A nanobody against an ASCH domain, one round of swaps at a time

The surface patch in this story is marked by a glutamate on a helix, sitting in the middle of a cluster of acidic side chains. Negative charge like that can attract a binder's lysines and arginines, and it can punish a misplaced aspartate or glutamate. Around it the patch changes character: there is a greasy stretch of strand, a histidine further along the helix, and an arginine and a tyrosine off to one side.

The target is an ASCH domain-containing protein from Pseudomonas, and the sequence used may be one domain of it. The binder is a nanobody. Both chains are numbered sequentially, so the nanobody numbers do not follow an antibody scheme.

Target sequence: MVAFNFMARFAPSVEDGTKRQTIRAAGKRRPPRRGEQLQLYTGMRTRNCRLLRTAPCKAVYPIAMDLAARRVRVQTGDVMGELDAEEVNHLAQADGFATAADFFEYFAATHGQTFAGHLIEWEV

Starting nanobody: EVQLVESGGGLVQPGGSLRLSCAASGRTFSDYDVAWFRQAPGQEREFVAGISSSGSKTLYADSVRGRFTNSRDNSKNTLYLQMNSLRAEDTAVYYCAAVTDLLFLLSMDPDRWDYWGQGTLVTVSS

Backbone model:
């Protein structure tokens, strides 16, 4: 069982099922695997902690971003591919941002020039 | 719900050509990312070619690049696969698949596709 915390701005869309994915930085812990149960919270480790949804992990894809150049690469199976502008806009909106610019600004503010991690999707 | 029906399969000699069609009915075809997959006996279903809902992005498996051409005609709700320079290893059942709300590059995973046709058999044999 794997828990993820979401900022309050994303909580309504996670709860109602319109946001079905998150992008998380690579760390010491392994990413979740397909079929593992995800617990999706807001306010974790605070008195306002609330469970938004429990859902099985649908897919996990390695993702890399050049945040300065605003380029995104996603690995599906053995294929590493770069997203074009339309796909980047789709990813940003699926992640809960109004524009690709807002998406890159958010990640650059927290991660600097590059990002490596996983795109994690769940079933709704 | 969209329904997909493949046609155009058959027997062809190595080096020959076939054109497959996939007719879509139901929901608006232009909303869908679409792809061809194929499955040879005893093998898993594999990605062949995909095209985004707008038609602006295409992707081909390395094994078919330069030989197959994927195209769509949204006015006819139809996806096409032109297969040239066919080889024995292209023998398979070919499936049309459709999905909305998917990153195009993630389309290579067959478990990510929501709607499938029944398939059309292509046999490449002398």
């Amino acid at each position: 069982m794997v828990a993820f915390n979401f900022m309050a701005r994303f909580a309504p869309s996670v709860e109602d099922g319109t946001k079905r994915q998150t992008i998380r930085a690579a760390g010491k812990r392994r990413p979740p695997r397909r079929g593992e149960q995800l617990q999706l919270y807001t306010g974790m480790r605070t008195r306002n902690c609330r469970l938004l949804r429990t859902a099985p992990c649908k897919a996990v894809y390695p993702i890399a971003m050049d945040l300065a150049a605003r380029r995104v690469r996603v690995q599906t199976g053995d294929v590493m591919g770069e997203l074009d502008a339309e796909e980047v806009n789709h990813l940003a909106q699926a992640d809960g941002f109004a524009t690709a610019a807002d998406f890159f600004e958010y990640f650059a503010a927290t991660h600097g020039q590059t990002f490596a991690g996983h795109l994690i999707e769940w079933e709704v | 719900e969209v329904q997909l029906v493949e046609s155009g399969g058959g027997l062809v000699q190595p080096g020959g050509s076939l054109r497959l069609s996939c007719a879509a009915s139901g929901r608006t075809f232009s909303d869908y990312d679409v792809a061809w997959f194929r499955q040879a006996p005893g093998q898993e279903r594999e990605f062949v070619a995909g095209i985004s809902s707008s038609g602006s992005k295409t992707l081909y498996a390395d094994s078919v690049r330069g030989r197959f051409t994927n195209s769509r005609d949204n006015s006819k709700n139809t996806l096409y696969l032109q297969m040239n320079s066919l080889r024995a290893e292209d023998t398979a059942v070919y499936y049309c698949a459709a999905v909305t709300d998917l990153l195009f590059l993630l389309s290579m995973d067959p478990d990510r596709w929501d709607y499938w046709g029944q398939g059309t058999l292509v046999t490449v044999s002398s």

The central glutamate is E87. D84 and E86 are close to it in sequence, E121 is on a strand, and H90 is on the same helix as E87. The greasy stretch is V74, V79, M80 and G81, with L83 just beyond. R34 and Y61 complete the patch.

Nothing here is measured: the structures are computed, and each effect comes from comparing how a structure prediction model rates the interfaces. At the outset, the model cannot place the starting nanobody reliably on the target.

The first variant is S56K + L103E, which puts a lysine in CDR2 and a glutamate in CDR3. Binding to the target is what is examined, and the result is a predicted loss relative to the starting design. Neither the old residues nor the new ones have a dependable position, so there are no contacts to compare. A glutamate in a loop facing an acidic patch could plausibly be repelled, but the two swaps come together and the share of each is unknown. The starting design stays the reference.

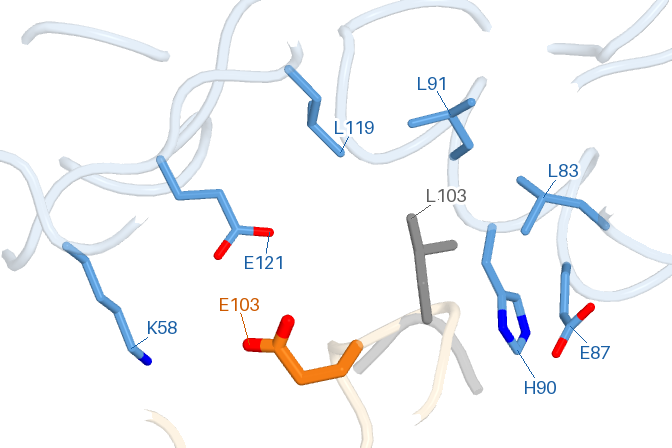
Close-up of L103E, with the old side chain gray, the new one orange and target residues K58, L83, E87, H90, L91, L119 and E121 blue. These views use one predicted model apiece and draw its polar contacts as dashes; the discussion ignores those that don't recur across predictions.

Next comes K57R + L105I, again on the starting design. Grafting the pair on leaves the predicted grip on the target about unchanged. Both swaps are conservative: K57R keeps the positive charge in CDR2, and L105I keeps a greasy side chain of the same size in CDR3. That similarity may be why little moves, though the model still gives no trustworthy pose to check. The swaps are not kept.

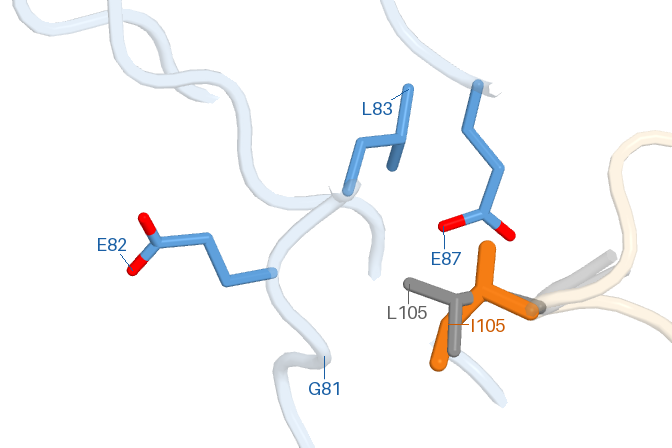
Close-up of L105I beside target residues G81, E82, L83 and E87.

L105I returns in new company, as L105I + D111N. The binder is predicted to outperform the best design so far, and both swaps are carried forward. Binder I105 now rests against the target's G81 and L83, while its backbone hydrogen-bonds to E87. N111 lies against R34. The greasy isoleucine suits its neighbors G81 and L83, but giving up an aspartate's negative charge beside an arginine is not an obvious benefit. The contacts therefore explain only part of the gain, and the two swaps cannot be separated.

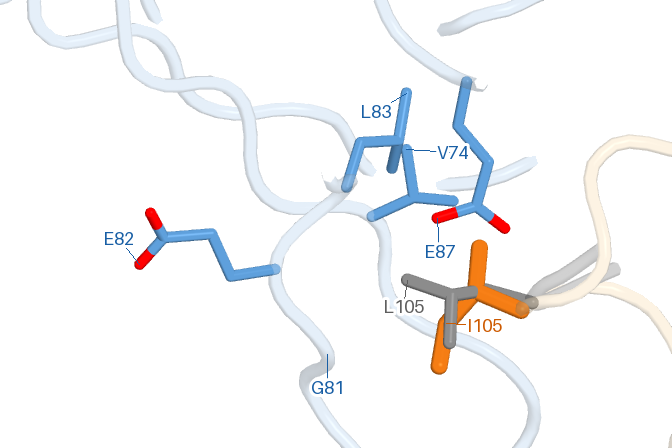
Close-up of L105I beside target residues V74, G81, E82, L83 and E87.

F104Y adds a single hydroxyl to the CDR3 residue just before I105. Binding is examined again, and the result is a predicted loss relative to the best design so far. F104 had been making a hydrogen bond to the target's E87 through its backbone, and with tyrosine the model no longer settles on a pose. Because that bond does not come from the side chain, the contacts do not say why a hydroxyl should matter. F104 stays.

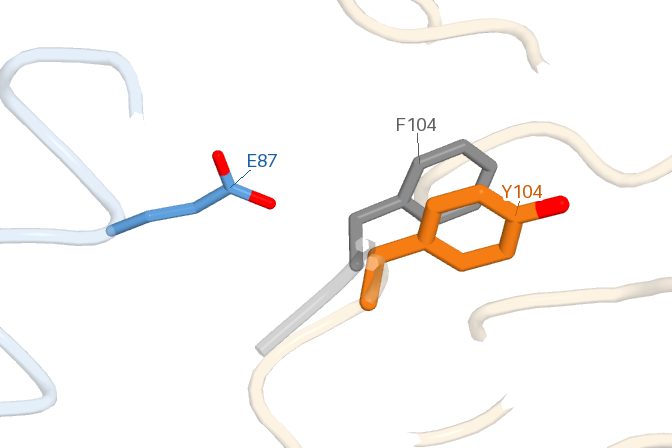
Close-up of F104Y beside target residue E87.

In L102K, a greasy CDR3 residue becomes a long, charged one. Grafting it onto the best design so far improves the predicted grip on the target, and K102 is carried forward. L102 had no steady partner, whereas K102 lies against H90 and hydrogen-bonds to it through its backbone. Nearby, binder D101 now hydrogen-bonds to H90 but also sits uncomfortably near E121, another negative charge, and I105 reaches E87. Histidine offers no negative charge for the lysine to pair with, so the gain probably isn't a simple matter of opposite charges.

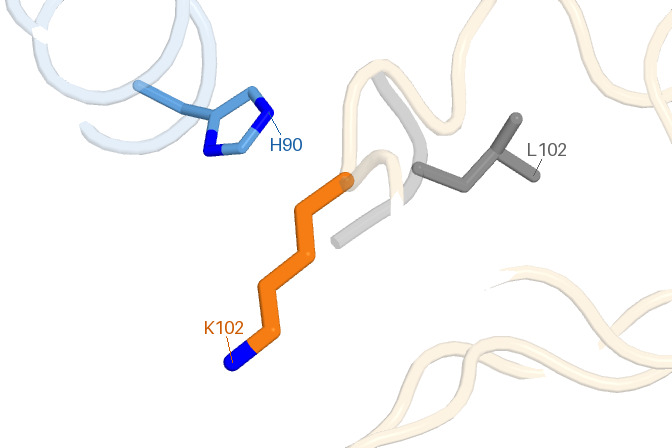
Close-up of L102K beside target residue H90.

K57N is tested in CDR2. The binder is predicted to underperform the best design so far by a wide margin. K57 had been forming salt bridges with two of the target's acids, D84 and E86. Asparagine is shorter and uncharged, so it cannot replace them, which is the likely reason the model loses its confidence in the pose. K57 stays.

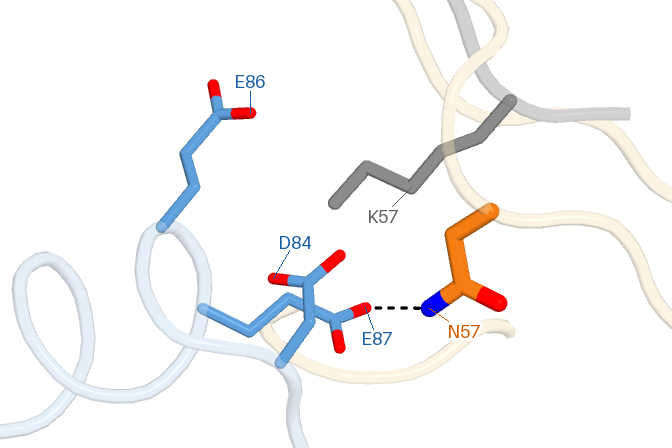
Close-up of K57N beside target residues D84, E86 and E87.

D101S trims the aspartate next to K102. Binding to the target comes out at predicted parity with the best design so far. D101 had one helpful contact, a hydrogen bond to H90, and one unhelpful one, its closeness to the like-charged E121. S101 has no steady contact with the target, so the swap removes both, and the two effects may roughly cancel. The aspartate is kept.

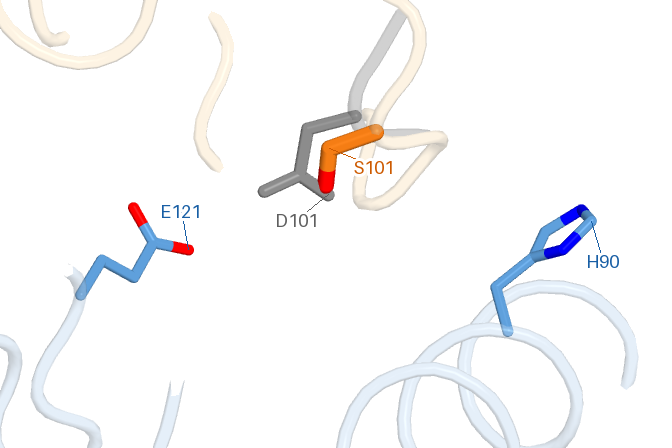
Close-up of D101S beside target residues H90 and E121.

K102R keeps the positive charge but changes the shape that carries it. Grafting it onto the best design so far loosens the predicted grip on the target severely. K102's contact with H90 and its backbone hydrogen bond there have no counterpart, because the variant has no reliable pose. Charge cannot be the explanation, since it is unchanged. Arginine's bulkier end may fit less well, but the contacts do not show it. K102 stays.

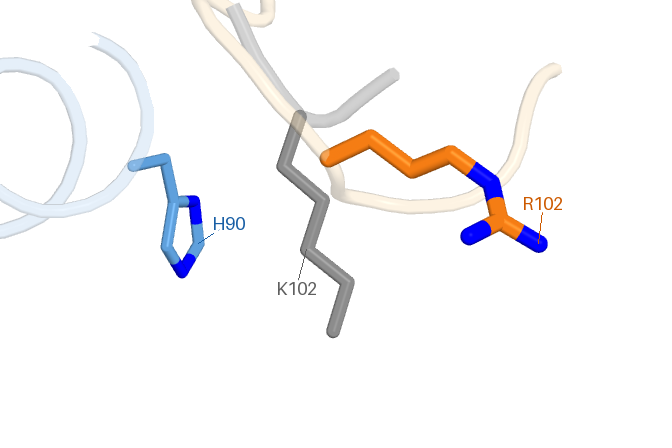
Close-up of K102R beside target residue H90.

The variant N111F + R112N changes two neighbors near the end of CDR3. The binder is predicted to fall far short of the best design so far. N111 had been hydrogen-bonding to the target's R34 and lying against it, while R112 formed a salt bridge with E121. Phenylalanine cannot make a side-chain hydrogen bond, and asparagine has no charge to offer E121. Either loss could hurt, and the pair does not reveal which matters more. Both original residues stay.

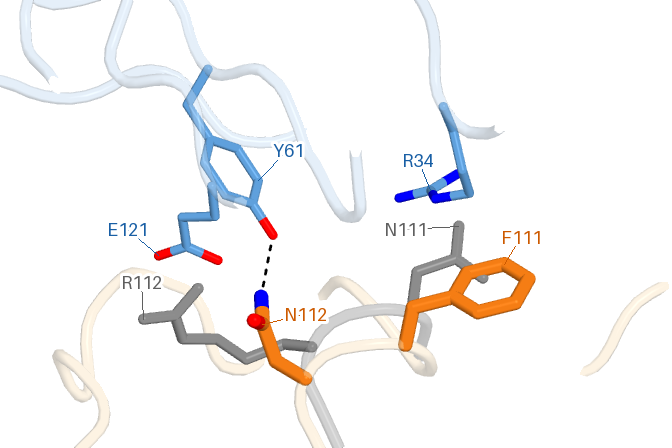
Close-up of N111F and R112N beside target residues R34, Y61 and E121.

K57Q + I105T touches CDR2 and CDR3 together. Binding is examined, and the result is a large predicted loss relative to the best design so far. K57 had its salt bridges with D84 and E86, and I105 had its greasy contact with G81, L83 and E87 plus the backbone hydrogen bond to E87. Glutamine is uncharged, like the asparagine of K57N, so the loss of charge is again a plausible cause. Threonine is also more polar than isoleucine, and its share remains open. Neither swap is kept.

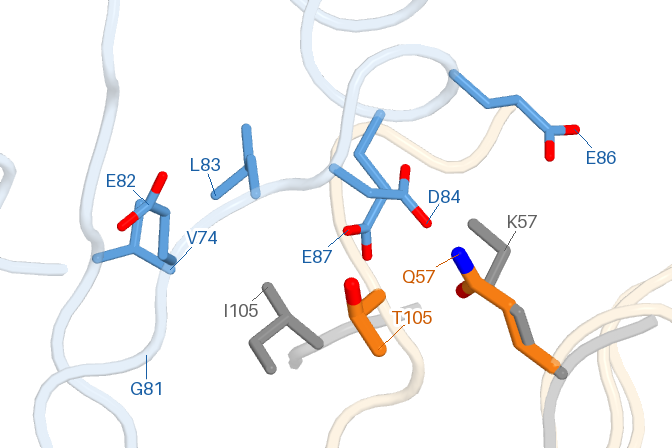
Close-up of K57Q and I105T, with the variant laid onto the earlier design's pose, beside target residues V74, G81, E82, L83, D84, E86 and E87.

I105R + R112Y moves a positive charge into one CDR3 position and takes it out of another. Grafting the pair onto the best design so far greatly weakens the predicted grip on the target. The arginine replaces a greasy side chain that rested on G81 and L83, and the tyrosine cannot form R112's salt bridge with E121. Both changes look unfavorable on polarity and charge, though only their sum is tested. I105 and R112 stay.

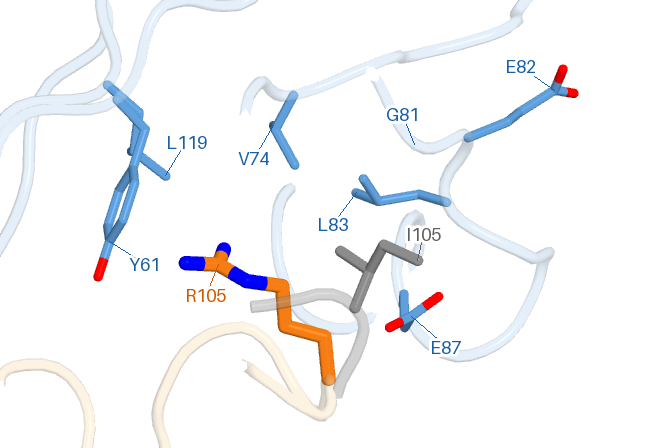
Close-up of I105R, with the variant laid onto the earlier design's pose, beside target residues Y61, V74, G81, E82, L83, E87 and L119.

D101W puts a large aromatic ring where D101S put a small polar group. The binder is predicted to underperform the best design so far. W101 only grazes E121, and its surroundings shift: K102 loses its backbone hydrogen bond to H90, L103 loses touch with H90, and K57 trades E86 for E87. Since serine at this position costs nothing noticeable, the trouble is more likely the tryptophan's bulk than the missing aspartate. D101 stays.

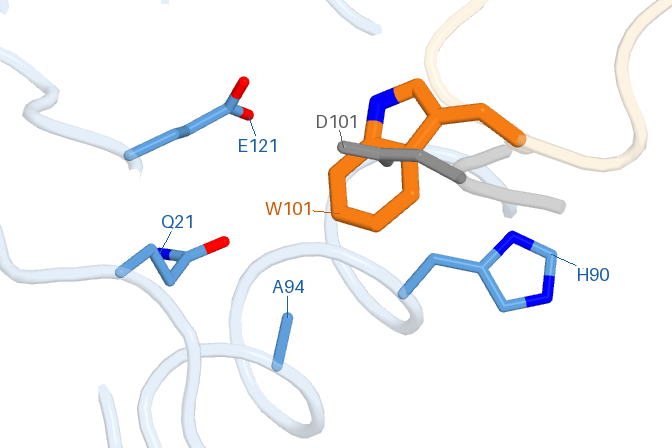
Close-up of D101W beside target residues Q21, H90, A94 and E121.

M108A + W113A cuts two big CDR3 side chains down to alanine. Binding to the target is examined, and the result is a large predicted gain over the best design so far, so both swaps are carried forward. Neither M108 nor W113 had a steady contact. A108 now rests on T76, while A113 still touches nothing steadily. Elsewhere, F47 from the framework and L59 from CDR2 reach V79, K57 pairs with E87 instead of E86, and D101 leaves both H90 and E121. Removing idle bulk may let the nanobody settle closer, but which alanine matters more is unknown.

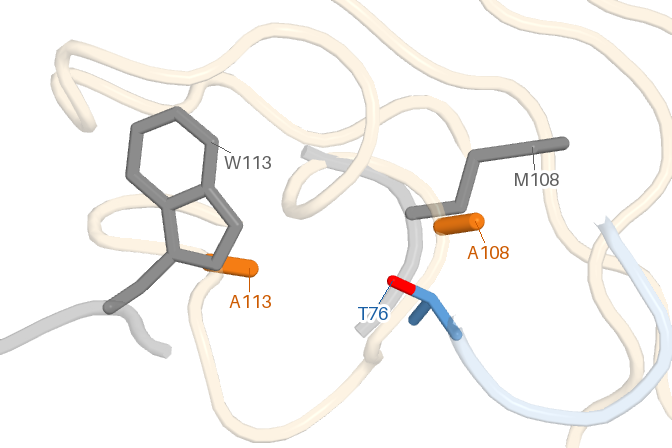
Close-up of M108A and W113A beside target residue T76.

F104R + R112Y is built on that new reference. Grafting it on loosens the predicted grip on the target drastically. F104 had its backbone hydrogen bond to E87. R112 had a salt bridge with E121 and a hydrogen bond to Y61, which evidently outweighed its closeness to the like-charged K58. Tyrosine cannot supply the charge E121 was paired with, a likely part of the loss, while the effect of F104R cannot be singled out. Both residues are restored.

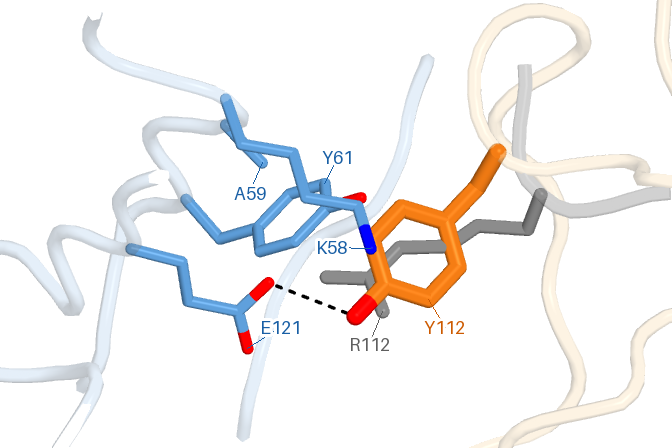
Close-up of R112Y beside target residues K58, A59, Y61 and E121.

I105S + D109S swaps in two small polar residues. The binder is predicted to perform far worse than the best design so far, even though this time many contacts can still be read. I105 had nestled among V74, V79, M80 and G81, with a backbone hydrogen bond to T76. S105 sits by G81 and L83 instead, and hydrogen-bonds to E87 and to the backbone of E82. S109 keeps D109's contact and hydrogen bond with Y61 but loses the salt bridge with R34. The likely lesson is that new hydrogen bonds do not make up for lost greasy contact and lost charge pairing, taken together. I105 and D109 stay.

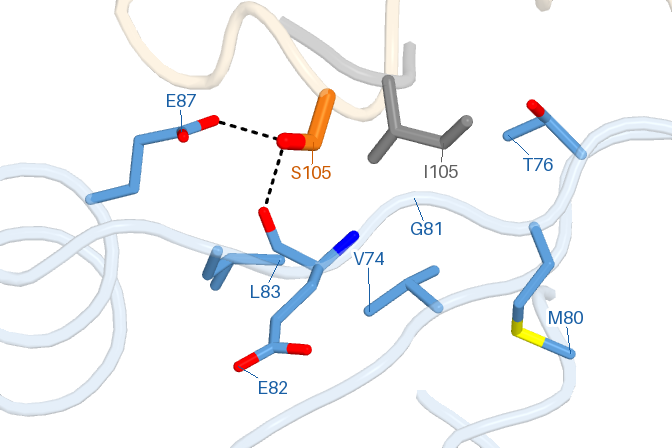
Close-up of I105S beside target residues V74, T76, M80, G81, E82, L83 and E87.

L103M exchanges one greasy side chain for another. Binding comes out at predicted parity with the best design so far. Methionine lies against L83 and E87 just as leucine did, and the two are close in size and polarity, which probably explains the tie. Leucine is kept.

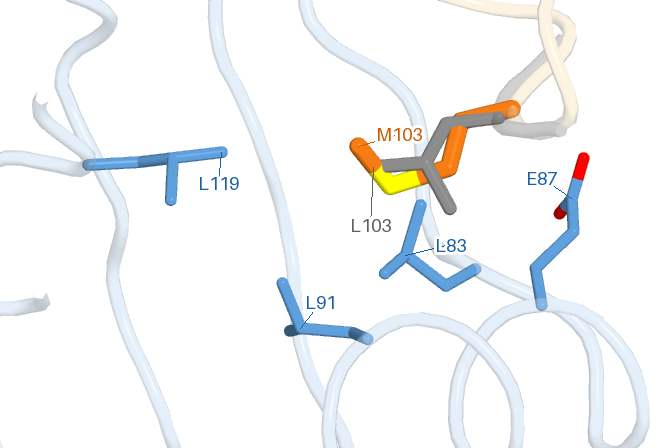
Close-up of L103M beside target residues L83, E87, L91 and L119.

L59P + L106I alters one greasy residue in CDR2 and one in CDR3. Grafting the pair onto the best design so far sharply weakens the predicted grip on the target. L59 had rested on V79, and P59 has no steady contact. L106 had lain against Y61, and I106 merely brushes T76. A108 picks up V79, but I105 lets go of M80. Proline is a smaller, more rigid side chain than leucine, so it may reach less well, though the two swaps cannot be told apart. Both leucines stay.

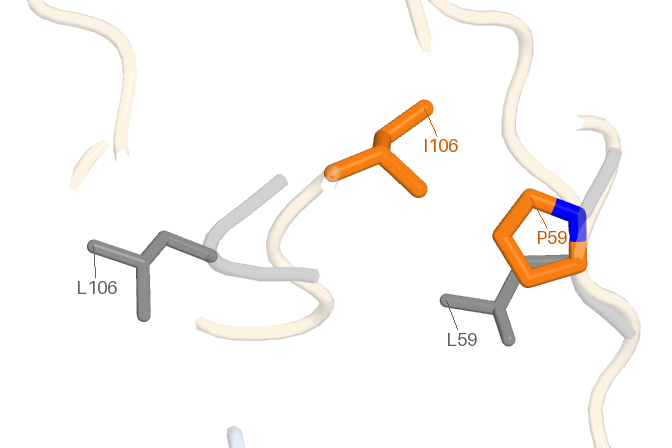
Close-up of L59P and L106I, with the old binder laid onto the new pose and no target residue close enough to be drawn.

The overall best is therefore the design that gained M108A + W113A. It differs from the starting nanobody by five swaps, L102K, L105I, M108A, D111N and W113A. It is predicted to bind far better than the start, in a pose the model now holds with confidence. Whether it binds in reality is unknown.

Final nanobody: EVQLVESGGGLVQPGGSLRLSCAASGRTFSDYDVAWFRQAPGQEREFVAGISSSGSKTLYADSVRGRFTNSRDNSKNTLYLQMNSLRAEDTAVYYCAAVTDKLFILSADPNRADYWGQGTLVTVSS

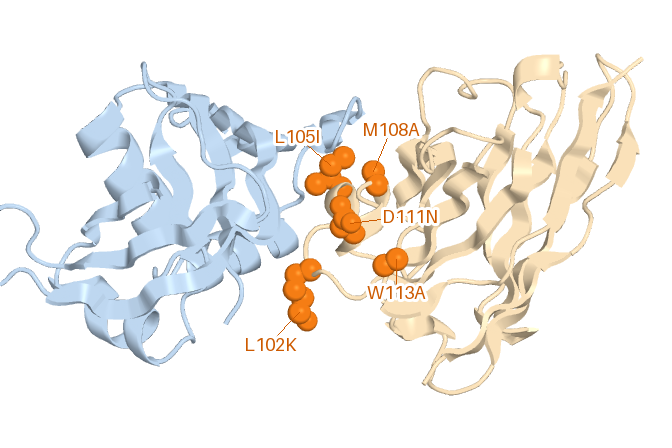
The whole final complex, with the target pale blue, the binder pale orange, and the side chains that differ from the start shown as orange spheres.

What the predictions favor on this target is a binder that matches charge with charge at the edges and keeps a greasy core. Position 57 wants a positive side chain facing D84 and E87. Losing the charge is costly there, while arginine remains unsettled, having been tried only before a reliable pose existed. Position 112 seems to want arginine for E121 and Y61, and position 109 an aspartate for R34 and Y61, though both were only ever changed alongside other residues.

The core belongs to I105, set against V74, V79, M80 and G81. Every polar or charged replacement there came with a large predicted loss, always in company. L103 should stay greasy, and methionine serves as well as leucine. F47 and L59 add contact with V79, and L106 with Y61. F104 is best left alone, since even one added hydroxyl is predicted to hurt.

K102, beside H90, is favored over both leucine and arginine, for reasons the contacts leave open. N111 sits well against R34, but its own contribution is not isolated. Position 101 tolerates a small residue and not a tryptophan. Alanines at 108 and 113 are favored as a pair. The things to avoid are uncharged residues where the target's acids need a partner, polar groups in the greasy core, and large side chains that find nothing to hold.